Mutating a minibinder against an archaeal ArsR-family transcriptional regulator

The target, an ArsR-family transcriptional regulator from Archaea: MNGGGENLFKAISSDTRLSILESLSEGDKHISGLAREIGISVPVAAKHVKVLEKAKLIERKKFGNTHMIGIKLNNVYSFLDRFAENRKLEVEEGTSLLEALKSVAAVEVKKMGDRIKVVSTDGEEGFYIYEVDGKLSDKTVDEYEFYEDAIVEWKKLIPVTKKRLFVNIKR

The starting minibinder: MSERIRAKIDRIFELAEQVPEEYRSHMLRIAARLEGEFEALAADGDGDDESEEEEEEIDLYADVLIFIAKRLLR

The two are predicted to dock like this:
């Protein structure tokens, strides 16, 4: 261990779990490879992996006798659902989701051909989807109607860059 | 720990200024709630086990929010 350099490195790497998430966003890794990439010991990496696994932000994937660690990106984004506003509504049978949303939020819609799309909620522009009782729906917000009790999750999508292309024109 | 979490919260507010406008208010709202929870815990906490677990949870939320913010940068 390099005493002076390690102390500075440890202070900078106080974001160890962030570094783990960033490394795993590039692909699944074995614990030893993860530790090496980040510059920490395997026991230290294992401690943080355990915290992330308990929070379901990562998972162990079994490939024969090898266990790989992978990020659960959907769970990472939904980890912040704790901060979602919870609202109770009582509606009549046949009330549309759009009507229900408008009762609790400032909703802006845009026509896309013959269908409508929500483009803003409470002044936040974005791409929105919804789930009813944990399941995605193929209906638009004006087509979905309530005939029984339900839990609706109204979600703003966060785009993630999958590929970056550096396109050069031949001259 | 408390100094580390403060630094992460400060970093989140800095990153929020750099993300696309359509995500900025959402990030600021979450950051403010996380900061409020952290400050409330610091005012009441005396370092017992329950207080320390709550700090670790805030620390993890901060890590996740920083991760997401960095992926939104232009």
């Amino acid at each position: 261990m390099n005493g002076g350099g390690e102390n500075l490195f440890k202070a900078i790497s106080s974001d160890t779990r962030l570094s783990i998430l960033e490394s795993l966003s590039e692909g699944d890794k074995h614990i030893s490879g993860l530790a090496r990439e980040i510059g920490i010991s395997v026991p230290v990496a294992a401690k943080h992996v355990k915290v992330l696994e308990k929070a379901k932000l990562i998972e162990r994937k079994k490939f024969g006798n090898t266990h790989m660690i992978g990020i659960k990106l959907n769970n990472v984004y939904s980890f912040l659902d704790r901060f979602a506003e919870n609202r109770k509504l009582e509606v009549e049978e046949g009330t549309s989701l759009l009507e229900a949303l408008k009762s609790v939020a400032a909703v802006e819609v845009k026509k896309m051909g013959d269908r409508i799309k929500v483009v803003s909620t409470d002044g936040e522009e974005g791409f929105y989807i919804y789930e009813v009782d944990g399941k995605l729906s193929d209906k638009t917000v004006d087509e979905y109607e309530f005939y029984e009790d339900a839990i609706v999750e109204w979600k703003k999508l966060i785009p993630v860059t999958k590929k970056r292309l550096f396109v050069n024109i031949k001259r | 720990m408390s100094e580390r979490i403060r630094a992460k919260i400060d970093r989140i507010f800095e990153l929020a200024e750099q993300v696309p406008e359509e995500y900025r208010s959402h990030m600021l709202r979450i950051a403010a709630r996380l900061e409020g929870e952290f400050e409330a815990l610091a005012a009441d906490g005396d370092g017992d086990d329950e207080s320390e677990e709550e700090e670790e949870e805030i620390d993890l939320y901060a890590d996740v929010l920083i991760f997401i913010a960095k992926r939104l940068l232009r």

All structures and binding effects here were predicted rather than measured, and could be mistaken.

The first trial made H26R + Y61E + V64W in the binder. H26 had formed a backbone hydrogen bond with target E124, Y61 had rested on target F79, L80, R82 and F83, and V64 on target V76, F79 and L80. Predicted affinity was far lower, with no reliable bound structure, so the starting design remained the current lead. A charge at 61 and a bulky ring at 64 may both have suited this largely hydrophobic surface poorly.

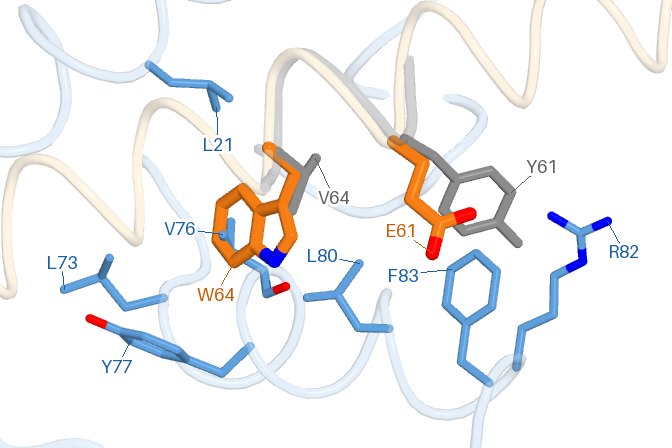
V64W and Y61E laid onto the starting pose near target V76, L80 and F83, with old side chains gray, new ones orange and target residues blue. These views use one predicted model apiece and draw its polar contacts as dashes; the description keeps to bonds found in a majority of the models.

Trial 2 introduced Y23V + R33K + L65I. Y23 had touched target I158 and P159, R33 had lain against target F83 and hydrogen-bonded to its backbone, and L65 had only grazed target L80. The variant outperformed the start in silico and became the current lead. V23 retained I158, K33 kept the arginine's contacts, and I65 now packed against L80. That closer hydrophobic fit may have helped, although no mutation was tested alone.

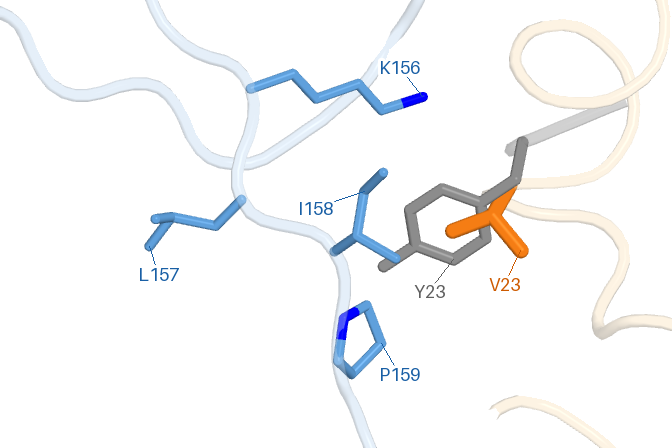
Y23V beside target I158 and P159.

Next came I12A + I66R. I12 had made no lasting target contact, while I66 had leaned on target L18. The calculation favored the pair, and both mutations were carried forward. A12 still lacked a partner, but R66 kept L18 while adding a salt bridge to target D15 and a hydrogen bond to the backbone of target S14. Binder K8 also gained packing against S14. Arginine plausibly suited this spot because its hydrocarbon stem could cover a leucine while its tip reached polar groups, though I12A may have contributed.

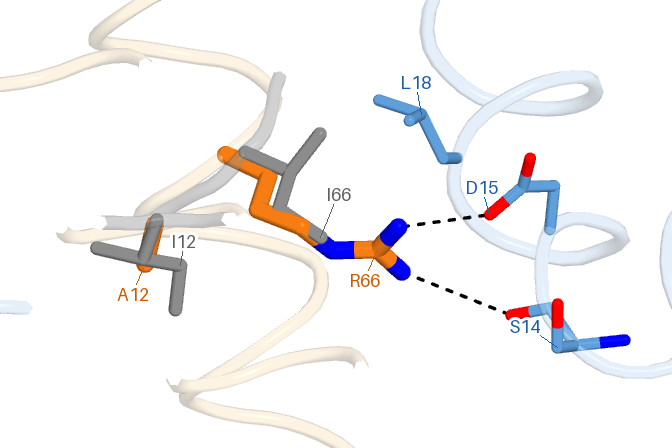
I66R and I12A, with target S14, D15 and L18.

In trial 4, I30V + L34F altered two second-helix residues that touched target F83, with I30 also reaching target L80. The variant underperformed in silico and was dropped. Both new side chains met F83, but position 30 lost L80, as did binder Y61. The shorter valine may have left a gap, or the larger phenylalanine may have displaced its neighbors.

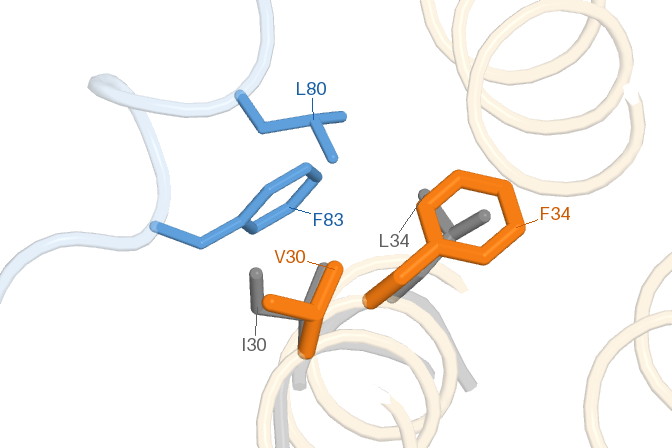
I30V and L34F near target L80 and F83.

Trial 5 combined Y61V + L73S, replacing the tyrosine on the target's F79–F83 patch and a binder loop residue with no steady partner. The change was predicted to be neutral, leaving the current lead in place. V61 lost target L80 but held F79, R82 and F83, and S73 made no lasting contact. An aromatic ring was apparently unnecessary at 61 when a smaller hydrophobic group took its place.

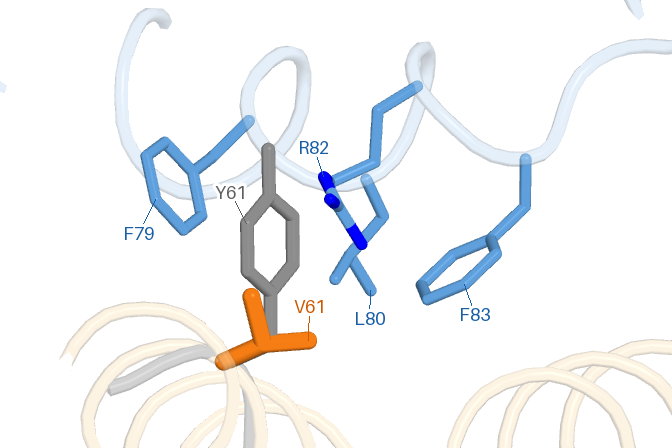
Y61V against target F79, L80, R82 and F83.

Trial 6 applied V23Y + H26T + Y61S. V23 had touched target I158, H26 had packed against target K156 and I158 besides its backbone bond to E124, and Y61 had covered the F79–F83 patch. The set was strongly disfavored by the calculation, and no dependable pose emerged. Tyrosine at 23 had been compatible with the starting complex, which cast more suspicion on the other two mutations. Serine, unlike valine, offered little nonpolar surface at 61.

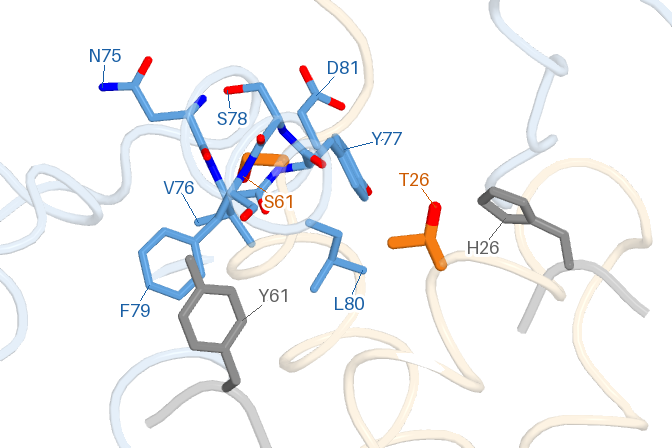
Y61S and H26T superimposed on the current lead's pose, with target N75 through D81.

F67Y + L73E + R74L followed. F67 had nestled among target L18, L21, E22, S25, I71, L73 and V76, whereas the binder's own L73 had no steady contact and its R74 merely brushed target T161 and R164. The mutations were expected to hurt badly, and the binder could not be placed with confidence. The added hydroxyl at 67 may have lacked room or a partner in this mostly nonpolar pocket, though the tail mutations could have shared the blame.

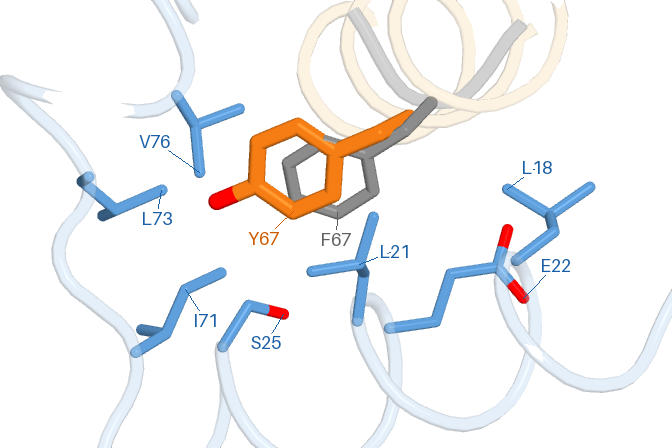
F67Y laid onto the current lead's pose among target L18, L21, I71 and V76.

Trial 8 made E3R + K8P + F67W. E3 had no regular partner, K8 had touched target S14 and bonded to its backbone while lying near the like-charged R17, and F67 had occupied the pocket beside target L21. Predicted affinity fell steeply, and the bound structure became uncertain. Tryptophan may have overfilled the pocket, and proline could have disrupted the binder's first helix.

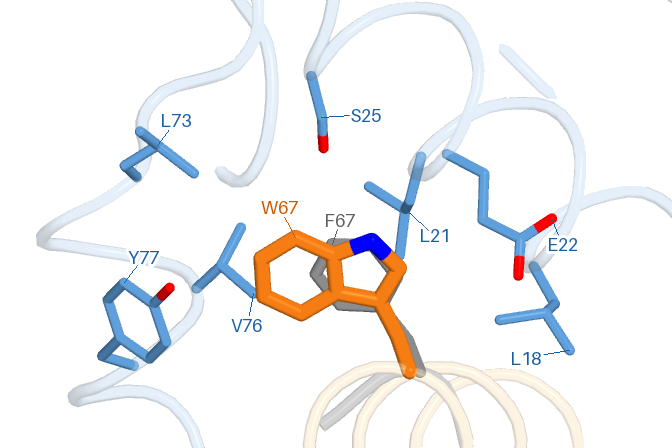
F67W with target L18, L21, L73 and V76.

In trial 9, E22L + Y61S changed a binder loop residue that had a backbone hydrogen bond with target K156, together with the tyrosine on the F79–F83 patch. This variant underperformed severely in silico and gave no trustworthy complex. Because leucine could in principle preserve a backbone bond, serine at 61 was the likelier cause.

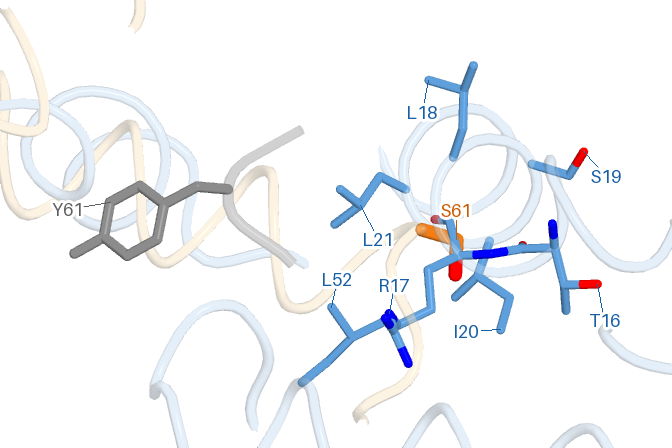
Y61S overlaid on the current lead's pose, with target T16 through L21 and L52.

Trial 10 paired E22A + R29Q. Binder E22 had made its backbone bond with target K156, and R29 a salt bridge with target E124. Predicted affinity was essentially unchanged, and the current lead was kept. A22 preserved the bond, while Q29 scarcely reached E124. Neither the glutamate side chain nor this salt bridge seemed essential.

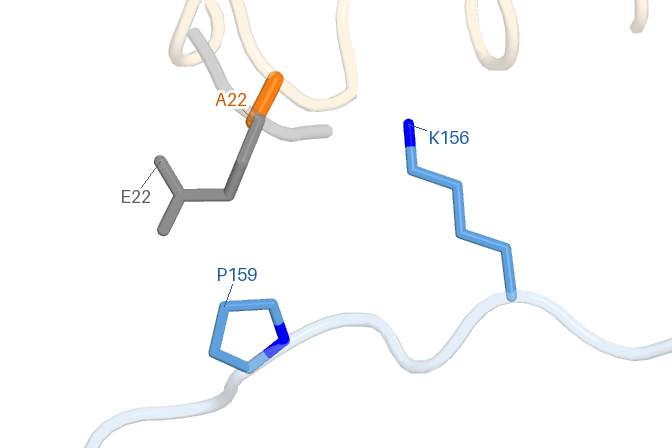
E22A near target K156 and P159.

Trial 11 tested Y61S + R74Q, exchanging the tyrosine on the F79–F83 patch and the terminal arginine that had skimmed target T161 and R164. The pair was predicted to be highly deleterious, with no credible binding pose. Since R74 had contributed so little contact, the result strengthened the inference that position 61 needed a hydrophobic side chain.

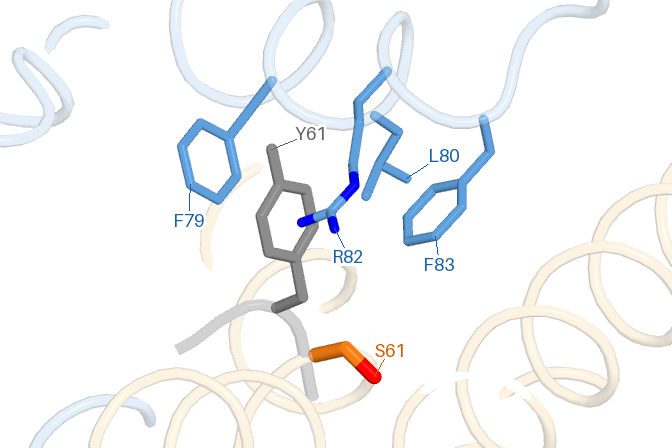
Y61S placed on the current lead's pose beside target F79, L80, R82 and F83.

E57L + L73I made up trial 12. Binder E57 had formed a salt bridge with target R82, and binder L73 had no stable contact. The calculation neither favored nor disfavored the variant, so it was not adopted. L57 made only glancing contact with target F79 and R82, and I73 found no partner. The salt bridge appeared dispensable, perhaps because binder E37 also paired with R82.

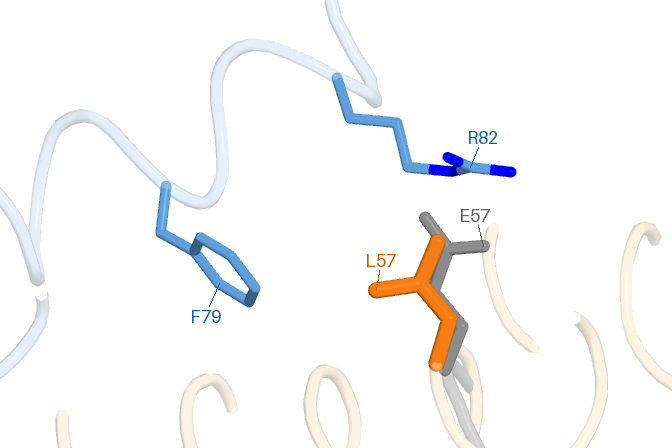
E57L next to target F79 and R82.

Trial 13 brought in E22D + I30Q + L60K. Binder E22 had its backbone bond with target K156, I30 had covered target L80 and F83, and L60 had sat against target L57 and F79. The combination was expected to hurt greatly, and its pose was unresolved. Polar groups at 30 and 60 probably weakened hydrophobic packing, and the lysine may also have been repelled by target R17.

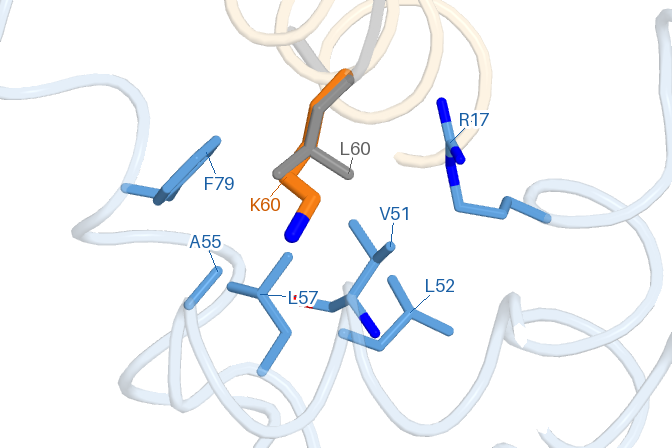
L60K laid onto the current lead's pose near target R17, L57 and F79.

Trial 14 made E22V + E37H + E56R. Of these binder glutamates, E22 had the backbone bond with target K156, E37 had a salt bridge with target R82, and E56 had no steady contact. Predicted affinity was lower, and the mutations were discarded. V22 kept the bond and R56 found no partner, but H37 hardly met R82, and binder K8 lost its bond to the target S14 backbone. The missing polar contacts may have mattered, as may the loss of negative charge near the target's arginines.

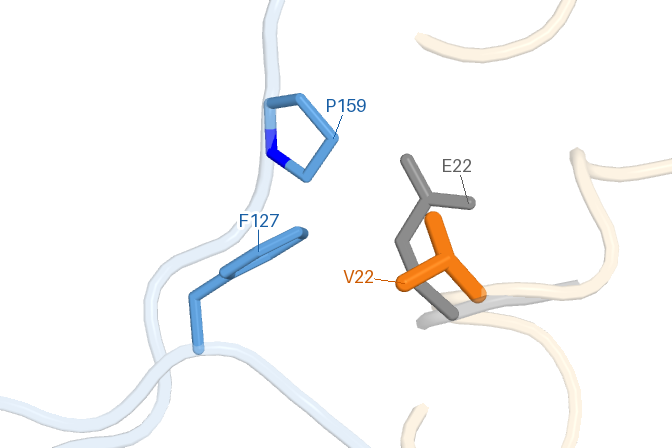
E22V with target F127 and P159.

Trial 15 combined K8H + V64W + F67V. K8 had engaged target S14, V64 had packed against target F79 and L80, and F67 had filled the pocket beside target L21. The calculation strongly disfavored the variant and yielded no convincing complex. Valine probably left the pocket underfilled, while tryptophan at 64 may again have crowded the interface.

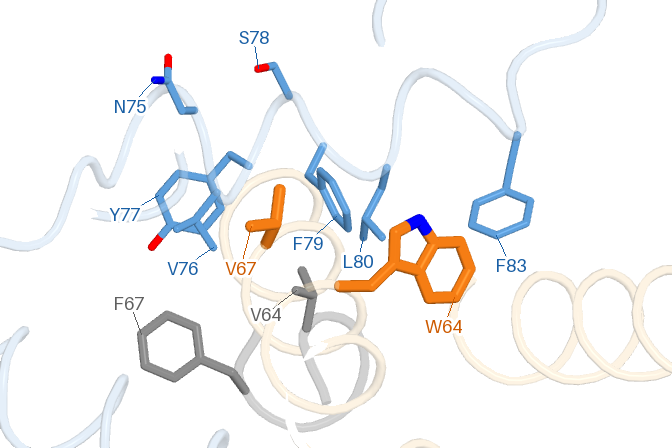
F67V and V64W overlaid on the current lead's pose near target V76, F79, L80 and F83.

The best design was therefore the one from trial 3, carrying I12A + Y23V + R33K + L65I + I66R. It outperformed the start in silico and had a confidently modelled interface.

Its sequence: MSERIRAKIDRAFELAEQVPEEVRSHMLRIAAKLEGEFEALAADGDGDDESEEEEEEIDLYADVIRFIAKRLLR

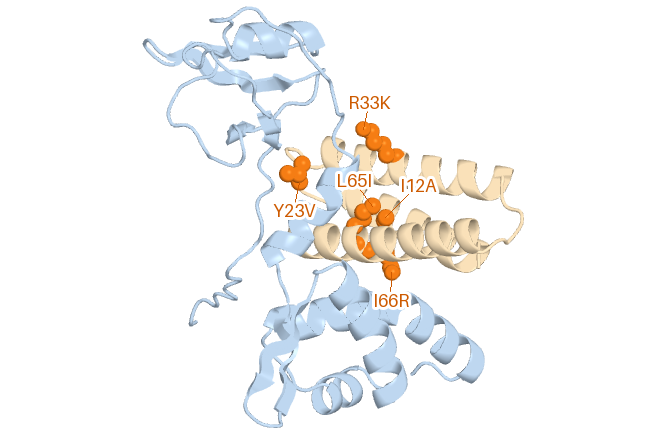
The final complex, with the target pale blue, the binder pale orange and side chains that differ from the start shown as orange spheres.

The predictions favored a hydrophobic interface carried mainly by the binder's third helix. Phenylalanine at 67 suited the pocket formed by target L18, L21, I71, L73 and V76. The target surface around F79, L80 and F83 was best served by leucine at binder position 60, tyrosine or valine at 61, valine at 64, and isoleucine at 30 and 65. Around this core, the favored design placed arginine at 66 toward target D15 and S14, glutamate at 37 toward target R82, and valine at 23 with histidine at 26 against target I158. Binder position 73 and the salt bridges from 29 and 57 appeared more forgiving.

The calculations argued against polar or charged side chains at 30, 60 and 61, tryptophan at 64, and tyrosine, tryptophan or valine at 67. Because mutations were always made in groups, these preferences remained inferences, best supported where the same position had been changed in different combinations.